Designing a minibinder for a LAGLIDADG homing endonuclease

The target is a LAGLIDADG domain-containing homing endonuclease from the DPANN group, or possibly one domain of it: MEKEEMSPELARVHAHLCGDGSSCIWKTKEKDRKFRAVIGYYNKNQKLLDKFRSDFSKLFEVKMKMRENKEVCVKSIRIFTELRERFGDFGSRKWRIPLEIKEANKELKLEWMTAFFEDEAYHEKRYNRLKTKSVNYNGLKDIKEMLSSLNIECSLTGPNCDSSFYLTIPKFDLIRDFEGFTKEPARQASRKALKV

The starting design is an 88-residue minibinder: MEKEILAIEFKEDDKKYRAYAYRNEEDPNYIIARLEVYKKGKLEAVFTFSVDKDTGDVYVESDGDDDTVFDHHGVLKQAANRILNKLR

Predicted starting complex, target first:
């Protein structure tokens, strides 16, 4: 058994599944009662949805269904199991940065973080900083360690009153590694923080 | 003995949803849940499922067909998230 080498597409797909991904596992009283799974990615930004669908389809040679211009999804217990076995849980409370990314070259590290920040970060332009809120302290600590490996300082603060933590990258507009990064208005980050 | 610990209601588009949570005495890491789907005042679907308290993963056991569960996967996840947020 040979797993595929880490690629920019796989790094982005995994990061988005950790950010705004979803999964639902079910079985019915059908003859064999085998588990079924759906893997989905939700975002109101059509550009992010289309990019995720393209990356995912290239990686797994499947066609993802677009639902109500808000979600791309596919039914596949095979792909779900493969991702889960290789990278562990990718739910909002338990996601981790894979060792394959932590030990990867700069390009792959940036692909993962950029994709995750597109989903989860809030860009406070008035204060020149990027903030990410999550209940997953260990996941945020992974991000801090990975930023440190690129000589990018950040703070990890909390717990907040809702048991979440903040990762904050100061002087974000000066960081050339994220030059050109754009982010949707804060509404998405605020809503996502409430969910965690 | 199934003891309801939470009941919530929410709406999306032209449907109303009632979600119920119950204590799982066999495995405290999971919440037992039920989702009722109403369209125009009529019960359209019912799902019984489990929610992992740590990940929010949804595990559905249903008498219905596969397409019905697939069509509702988004609202099942939303119901799970709402339950977990209320029980926090």
């Amino acid at each position: 058994m040979e797993k595929e080498e880490m690629s920019p597409e796989l790094a982005r797909v995994h990061a988005h599944l950790c950010g705004d991904g979803s999964s639902c596992i079910w079985k019915t009283k059908e003859k064999d009662r085998k588990f079924r799974a759906v893997i989905g990615y939700y975002n109101k930004n059509q550009k992010l949805l289309d990019k995720f669908r393209s990356d995912f389809s290239k990686l797994f040679e499947v066609k993802m269904k677009m639902r109500e211009n808000k979600e791309v999804c596919v039914k596949s217990i095979r792909i779900f199991t493969e991702l889960r076995e290789r990278f562990g849980d990718f739910g909002s409370r338990k996601w981790r940065i894979p060792l394959e990314i932590k030990e990867a070259n700069k390009e792959l590290k940036l692909e993962w973080m950029t994709a995750f920040f597109e989903d989860e970060a809030y860009h406070e332009k008035r204060y020149n900083r990027l903030k990410t809120k999550s209940v997953n302290y260990n996941g945020l600590k992974d991000i801090k360690e990975m930023l440190s490996s690129l000589n990018i300082e950040c703070s990890l603060t909390g717990p907040n009153c809702d048991s979440s933590f903040y990762l904050t990258i100061p002087k974000f507009d000066l960081i050339r590694d994220f030059e050109g990064f754009t982010k949707e208005p804060a509404r998405q980050a605020s809503r996502k923080a409430l969910k965690v | 003995m199934e003891k309801e610990i939470l009941a919530i209601e929410f709406k999306e588009d032209d449907k109303k949803y009632r979600a119920y949570a119950y204590r799982n005495e066999e495995d405290p890491n999971y919440i037992i849940a039920r989702l009722e789907v109403y369209k125009k005042g009529k019960l359209e679907a019912v799902f019984t499922f489990s929610v992992d308290k740590d990940t929010g993963d949804v595990y559905v056991e249903s008498d219905g067909d596969d397409d019905t569960v697939f069509d509702h996967h988004g609202v099942l996840k939303q119901a799970a998230n709402r339950i977990l947020n209320k029980l926090r």

The site centres on a target strand running from S22 to K27. The binder's fifth strand pairs with it through backbone hydrogen bonds, while the binder's helix lies across target C24, W26 and V38, near the basic R36, R67 and K75. All structures here are computed, and each outcome reflects how a prediction rates the interface, not a measurement. Swaps always name binder residues.

1. How does K53->Q/V60->Y/S62->L look for binding? Poor: predicted binding deteriorates, and the binder can no longer be placed reliably. Binder V60 and S62 had formed backbone hydrogen bonds along target I25, K27 and K29, with V60 also touching W26, whereas K53 only grazed target R93. Bulkier side chains may crowd the strand pairing, though no single swap can be blamed.

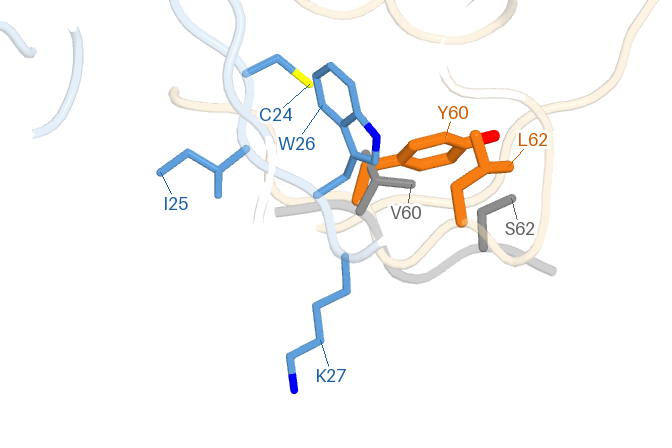
V60->Y/S62->L beside target C24, I25, W26 and K27, with old side chains in gray, new ones in orange and target residues in blue. Dashes in these pictures mark polar contacts in a single prediction; only those that persist from model to model count as bonds in the text.

2. Does V69->I/K77->N help or hurt? It is predicted to help, and both swaps are kept. Binder I69 rests against target W26 as valine did, and N77 brushes target S22, S23 and now C24. Binder D57 gains a hydrogen bond to target S23, while bonds to K27, K29 and R67 are lost. Extra nonpolar surface at W26, or less positive charge near a basic site, could explain the gain.

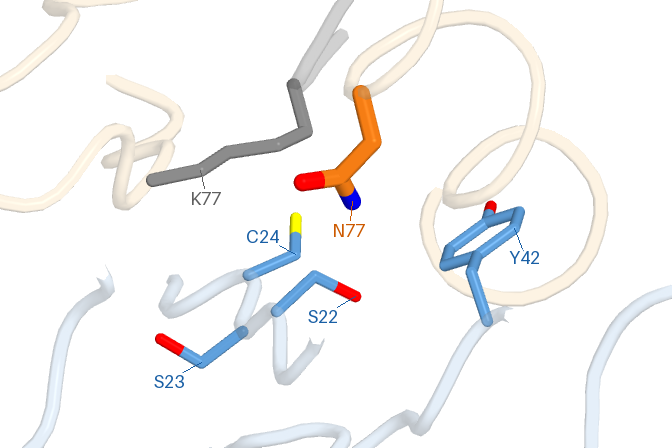
K77->N near target S22, S23, C24 and Y42.

3. What effect does I5->L/R18->K/D66->E have? An unfavourable one: modelled binding suffers. Binder positions 5 and 18 lie off the interface. E66 keeps the aspartate's hydrogen bond to target W26 and salt bridge to R36, and adds a bridge to K75. Elsewhere, binder V60 leaves target W26, and N77 bonds to target S23 as D57 lets go. These mixed changes do not clearly explain the decline.

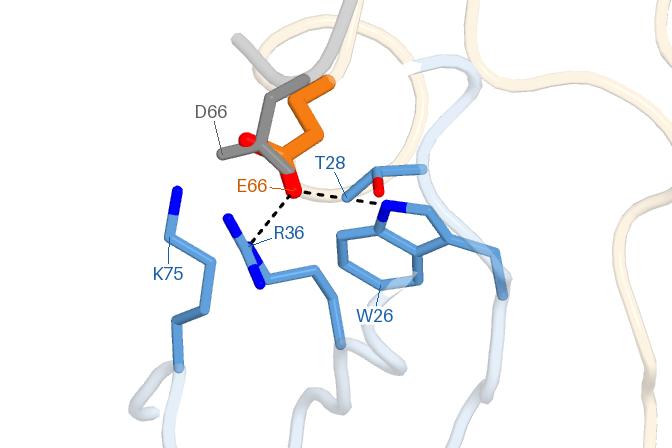
D66->E among target W26, T28, R36 and K75.

4. Is complex formation favoured or disfavoured by V60->L/I69->L? Strongly disfavoured in the prediction, which finds no dependable binding arrangement. Both binder residues had touched target W26. Leucine is also hydrophobic but branches farther from the backbone, so shape may matter here as much as oiliness. Either swap could be responsible.

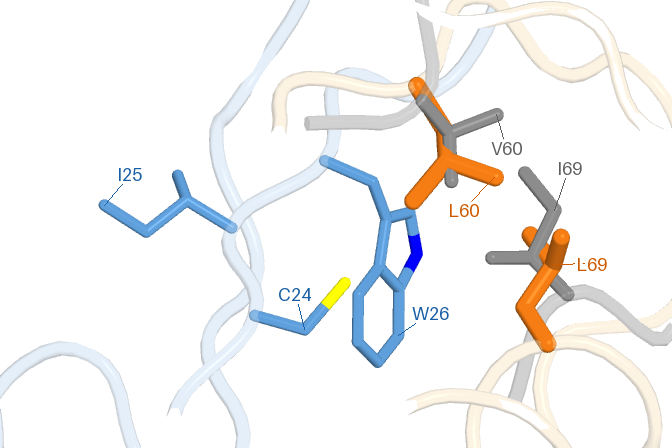
V60->L/I69->L next to target C24, I25 and W26.

5. Relative to the best design so far, would E12->D/H73->V/G74->H raise or lower binding? Most likely raise it, by a large predicted margin, and the swaps carry forward. Binder V73 gives up the histidine's hydrogen bond to target E71 and settles against S22, S23, C24 and V38. H74 reaches target Y42, where glycine made no contact, and D12 escapes the like charge of target E68. The binder shifts, letting its D13 form salt bridges with target K44 and K70. A closer seating of the helix is a plausible cause, but the credit belongs to the set.

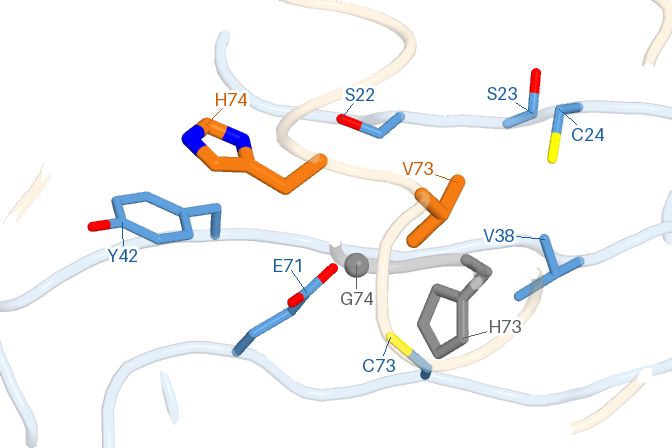
H73->V/G74->H with target S22, S23, C24, V38 and Y42.

6. How does D13->Q/D66->N/L84->A look for binding? Very poor: predicted binding falls sharply and the binder's placement becomes uncertain. Binder D13 had paired with target K44 and K70, D66 with R36, and L84 had leaned on R93. Amides can hydrogen-bond but cannot form salt bridges, so losing these charges along with the leucine's contact may be too much at once.

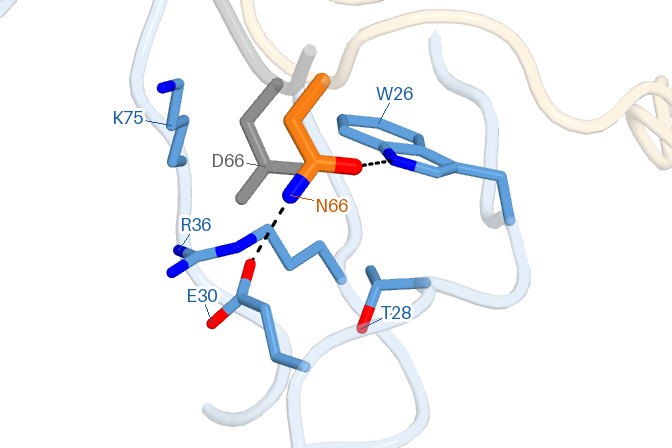
D66->N near target W26, R36 and K75.

7. Does N29->E/D57->L/R88->Q help or hurt? It helps, by the prediction, and becomes the best design so far. Binder D57 had bridged to target R84 but sat close to the acidic D89; leucine instead meets target F80. Q88 removes a positive charge from beside target R93, and E29 stays off the interface. Relief of like-charge repulsion may contribute, along with the new nonpolar contact.

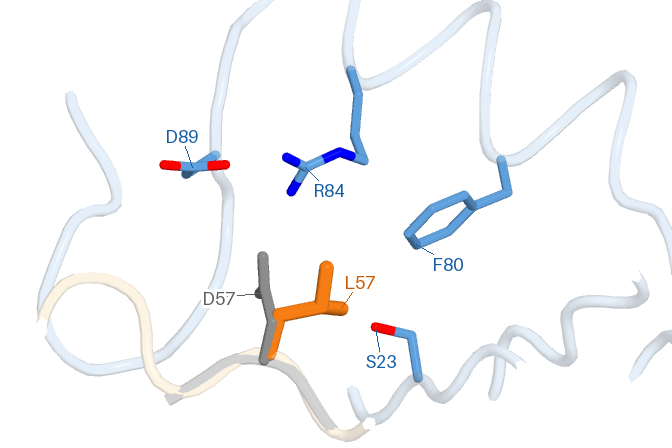
D57->L beside target F80, R84 and D89.

8. What is the effect of D66->S/F70->L/D71->N? Neutral: computed binding is about the same, and the swaps are dropped. Binder S66 loses the bonds to target W26, R36 and K75, although binder D67 picks up K75. L70 preserves most of the phenylalanine's contacts, and N71 trades a salt bridge with target R67 for a hydrogen bond to K65. An acid at 66 thus seems dispensable in this setting, perhaps because its neighbour compensates.

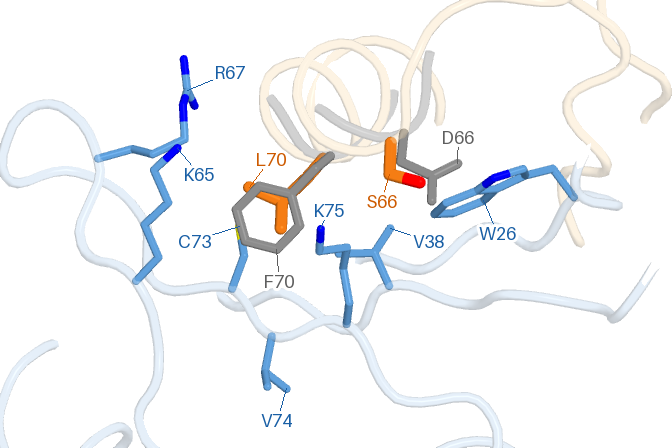
F70->L/D66->S facing target W26, V38, K65, C73 and K75.

9. Is complex formation favoured or disfavoured by Y59->I/V73->T? Disfavoured, according to the modelling. Binder I59 still touches target I25, and T73 has the same neighbours as valine, but salt bridges from binder D13 to target K44 and binder D66 to target K75 disappear. Threonine resembles valine in shape, so the cost may lie in placing a hydroxyl against the nonpolar target C24 and V38.

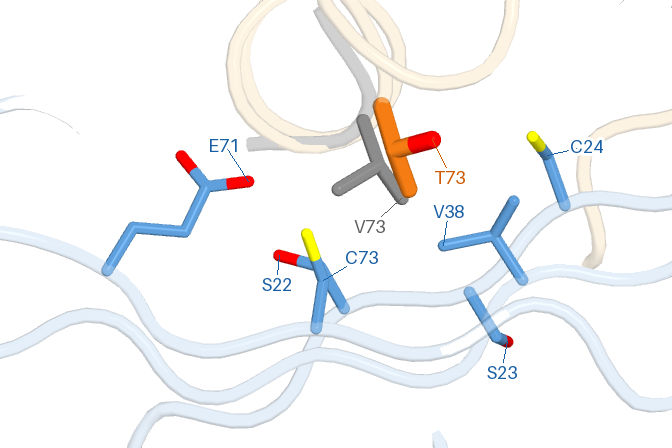
V73->T against target S22, S23, C24 and V38.

10. Would Y59->I/D66->E/F70->A be expected to raise or lower binding relative to the best design so far? Raise it, most likely, and all three swaps stay. Binder I59 remains on target I25, while E66 keeps the aspartate's bonds and also lies along target R36. A70 touches just target V38 and K75, yet binder S62, D67 and D71 gain contacts with target W26, K75 and K65 respectively. Binder L57 largely leaves target F80. The other two swaps each appeared in a losing step, which hints that removing the bulky ring lets the helix fit better, though F70->A is never tested alone.

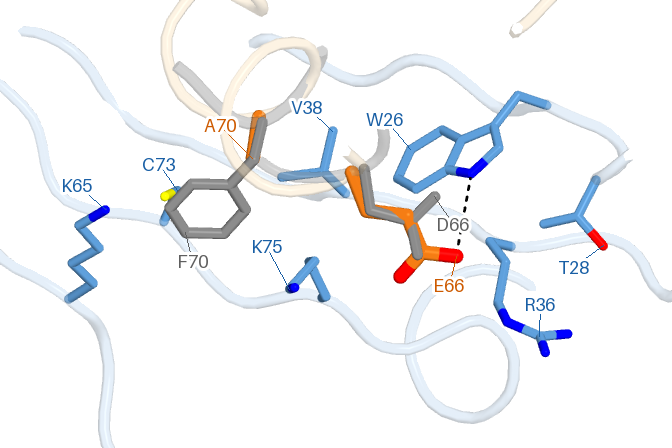
D66->E/F70->A with target W26, R36, V38 and K75.

11. How does L57->I/V58->I/L76->A look for binding? Very poor, with a steep predicted decline. Binder I57 moves toward target D89 and S92, I58 keeps the strand pairing with target I25, and A76 loses a faint contact with target C24. Binder S62 no longer touches target W26, and E66 loses its hydrogen bond there. The reshaped strand, or a gap left by alanine, may unsettle the fit.

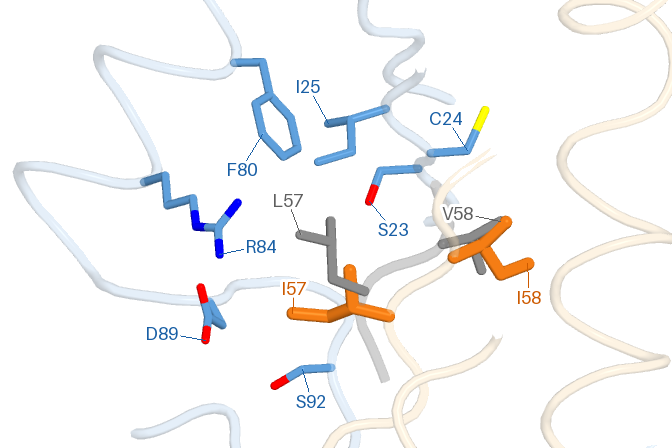
V58->I/L57->I near target C24, I25, F80, D89 and S92.

12. Does A7->K/E66->D/H74->S help or hurt? Neither, as far as the prediction shows, so nothing is kept. Binder K7 is away from the target. D66 holds target W26 and R36 but loses K75, and S74 still touches target Y42, so a ring seems unnecessary there. New salt bridges from binder D12 to target K44 and K70 may offset the loss.

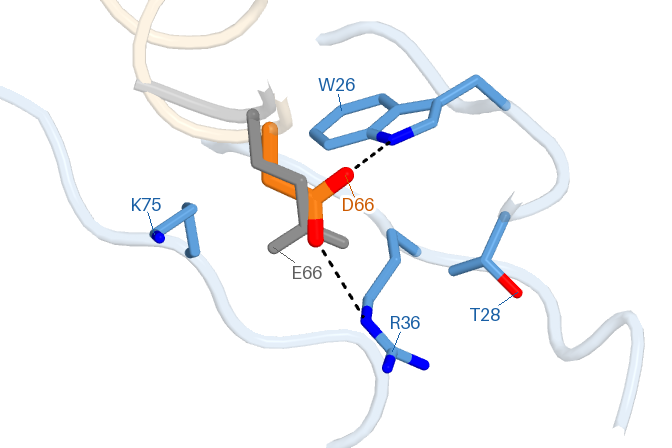
E66->D among target W26, T28, R36 and K75.

13. What effect does V58->T/H74->L have? Unfavourable: predicted binding weakens. Binder T58 retains the contact with target C24 and the backbone pairing with I25, while L74 touches target Y42 and now E71. Binder S62 slips off target W26. A hydroxyl in a nonpolar spot and a leucine beside a charged group are both possible costs.

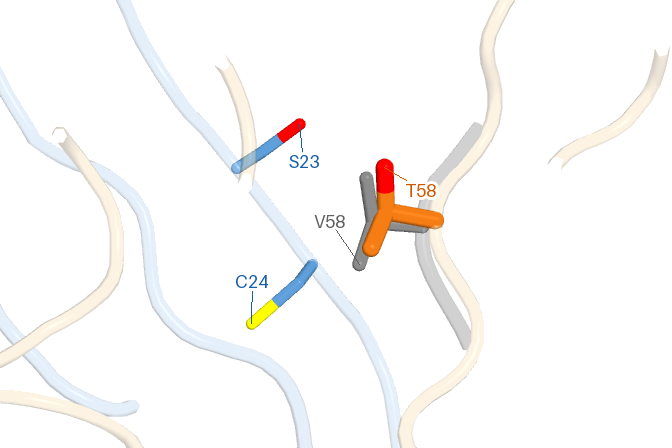
V58->T beside target S23 and C24.

14. Is complex formation favoured or disfavoured by E66->K/L76->H? Heavily disfavoured in the computation, with no trustworthy placement of the binder. Binder E66 had bridged target R36 and K75, which would probably repel lysine. Binder L76 scarcely reached target C24, but both steps that replace it fare badly, so it may support the binder's own fold.

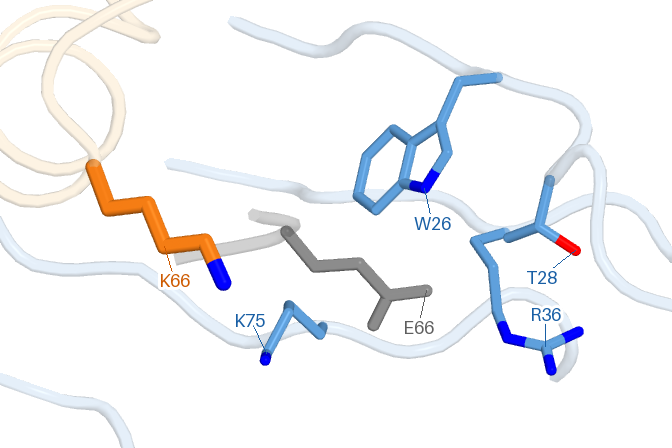
E66->K, laid onto the earlier design's pose, with target W26, R36 and K75.

15. Compared with the best design so far, would I59->E/E66->D raise or lower binding? Neither; predicted binding is essentially unchanged, and the swaps are set aside. Binder E59 lies against target I25 as tyrosine and isoleucine did, suggesting a tolerant position. D66 again gives up target K75, while binder L57 gains contact with target I25 and F80.

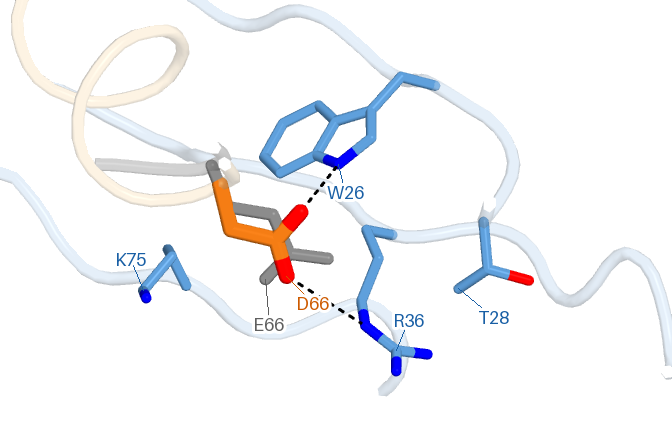
E66->D near target W26, R36 and K75.

16. How does A7->K/E66->D/R82->L look for binding? Unremarkable: modelled binding holds level, and the swaps are not adopted. Binder positions 7 and 82 make no lasting contact. D66 keeps its bonds to target W26 and R36, and losing the K75 bridge, along with binder S62's contact with W26, appears to cost little.

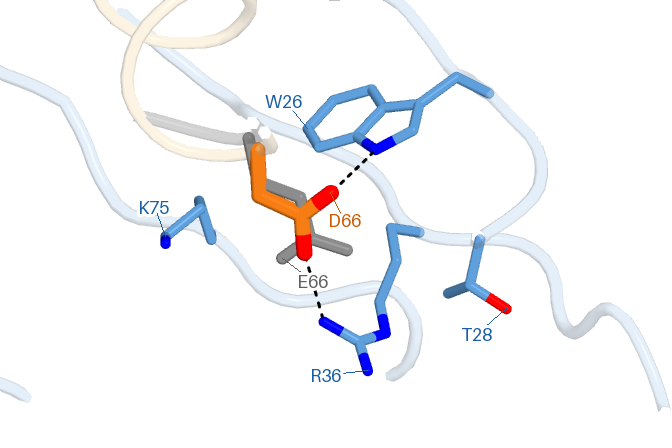
E66->D facing target W26, T28, R36 and K75.

The best design overall comes from step 10 and includes the swaps of steps 2, 5 and 7. It has a confidently modelled interface and is predicted to bind far better than the start: MEKEILAIEFKDDDKKYRAYAYRNEEDPEYIIARLEVYKKGKLEAVFTFSVDKDTGLVIVESDGDEDTIADHVHVLNQAANRILNKLQ

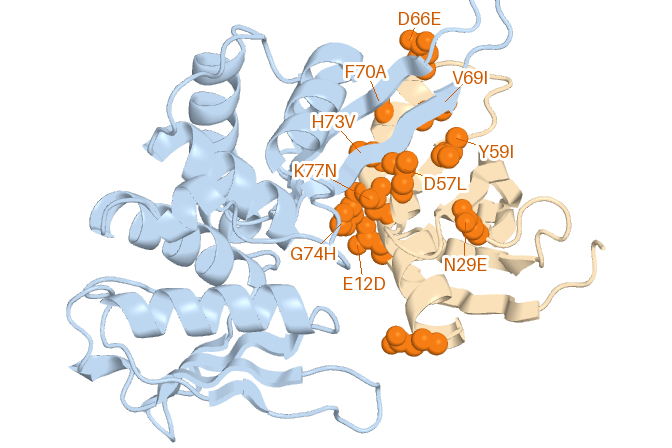
The whole final complex, with the target in pale blue, the binder in pale orange and side chains that differ from the start as orange spheres.

What does this target want from a binder? The predictions favour a strand paired with target I25, with valines at binder 58 and 60 against target C24. On the helix, they favour isoleucine at 69 against target W26, a small residue at 70 over target V38, valine at 73 by target C24 and V38, and histidine or serine at 74 against target Y42. Binder N77 bonds to target S23, and L84 rests on target R93.

Around this core, the predictions favour acids at binder 13, 66, 67 and 71 facing the target's lysines and arginines, and neutral residues at 57 and 88. Aspartate and glutamate serve about equally at 66, and position 59 is forgiving. The changes to avoid, each inferred from swaps made in groups, are larger side chains at 58 or 60, hydroxyls at 58 or 73, leucine at 69 or 74, replacing L76, and a positive charge at 66.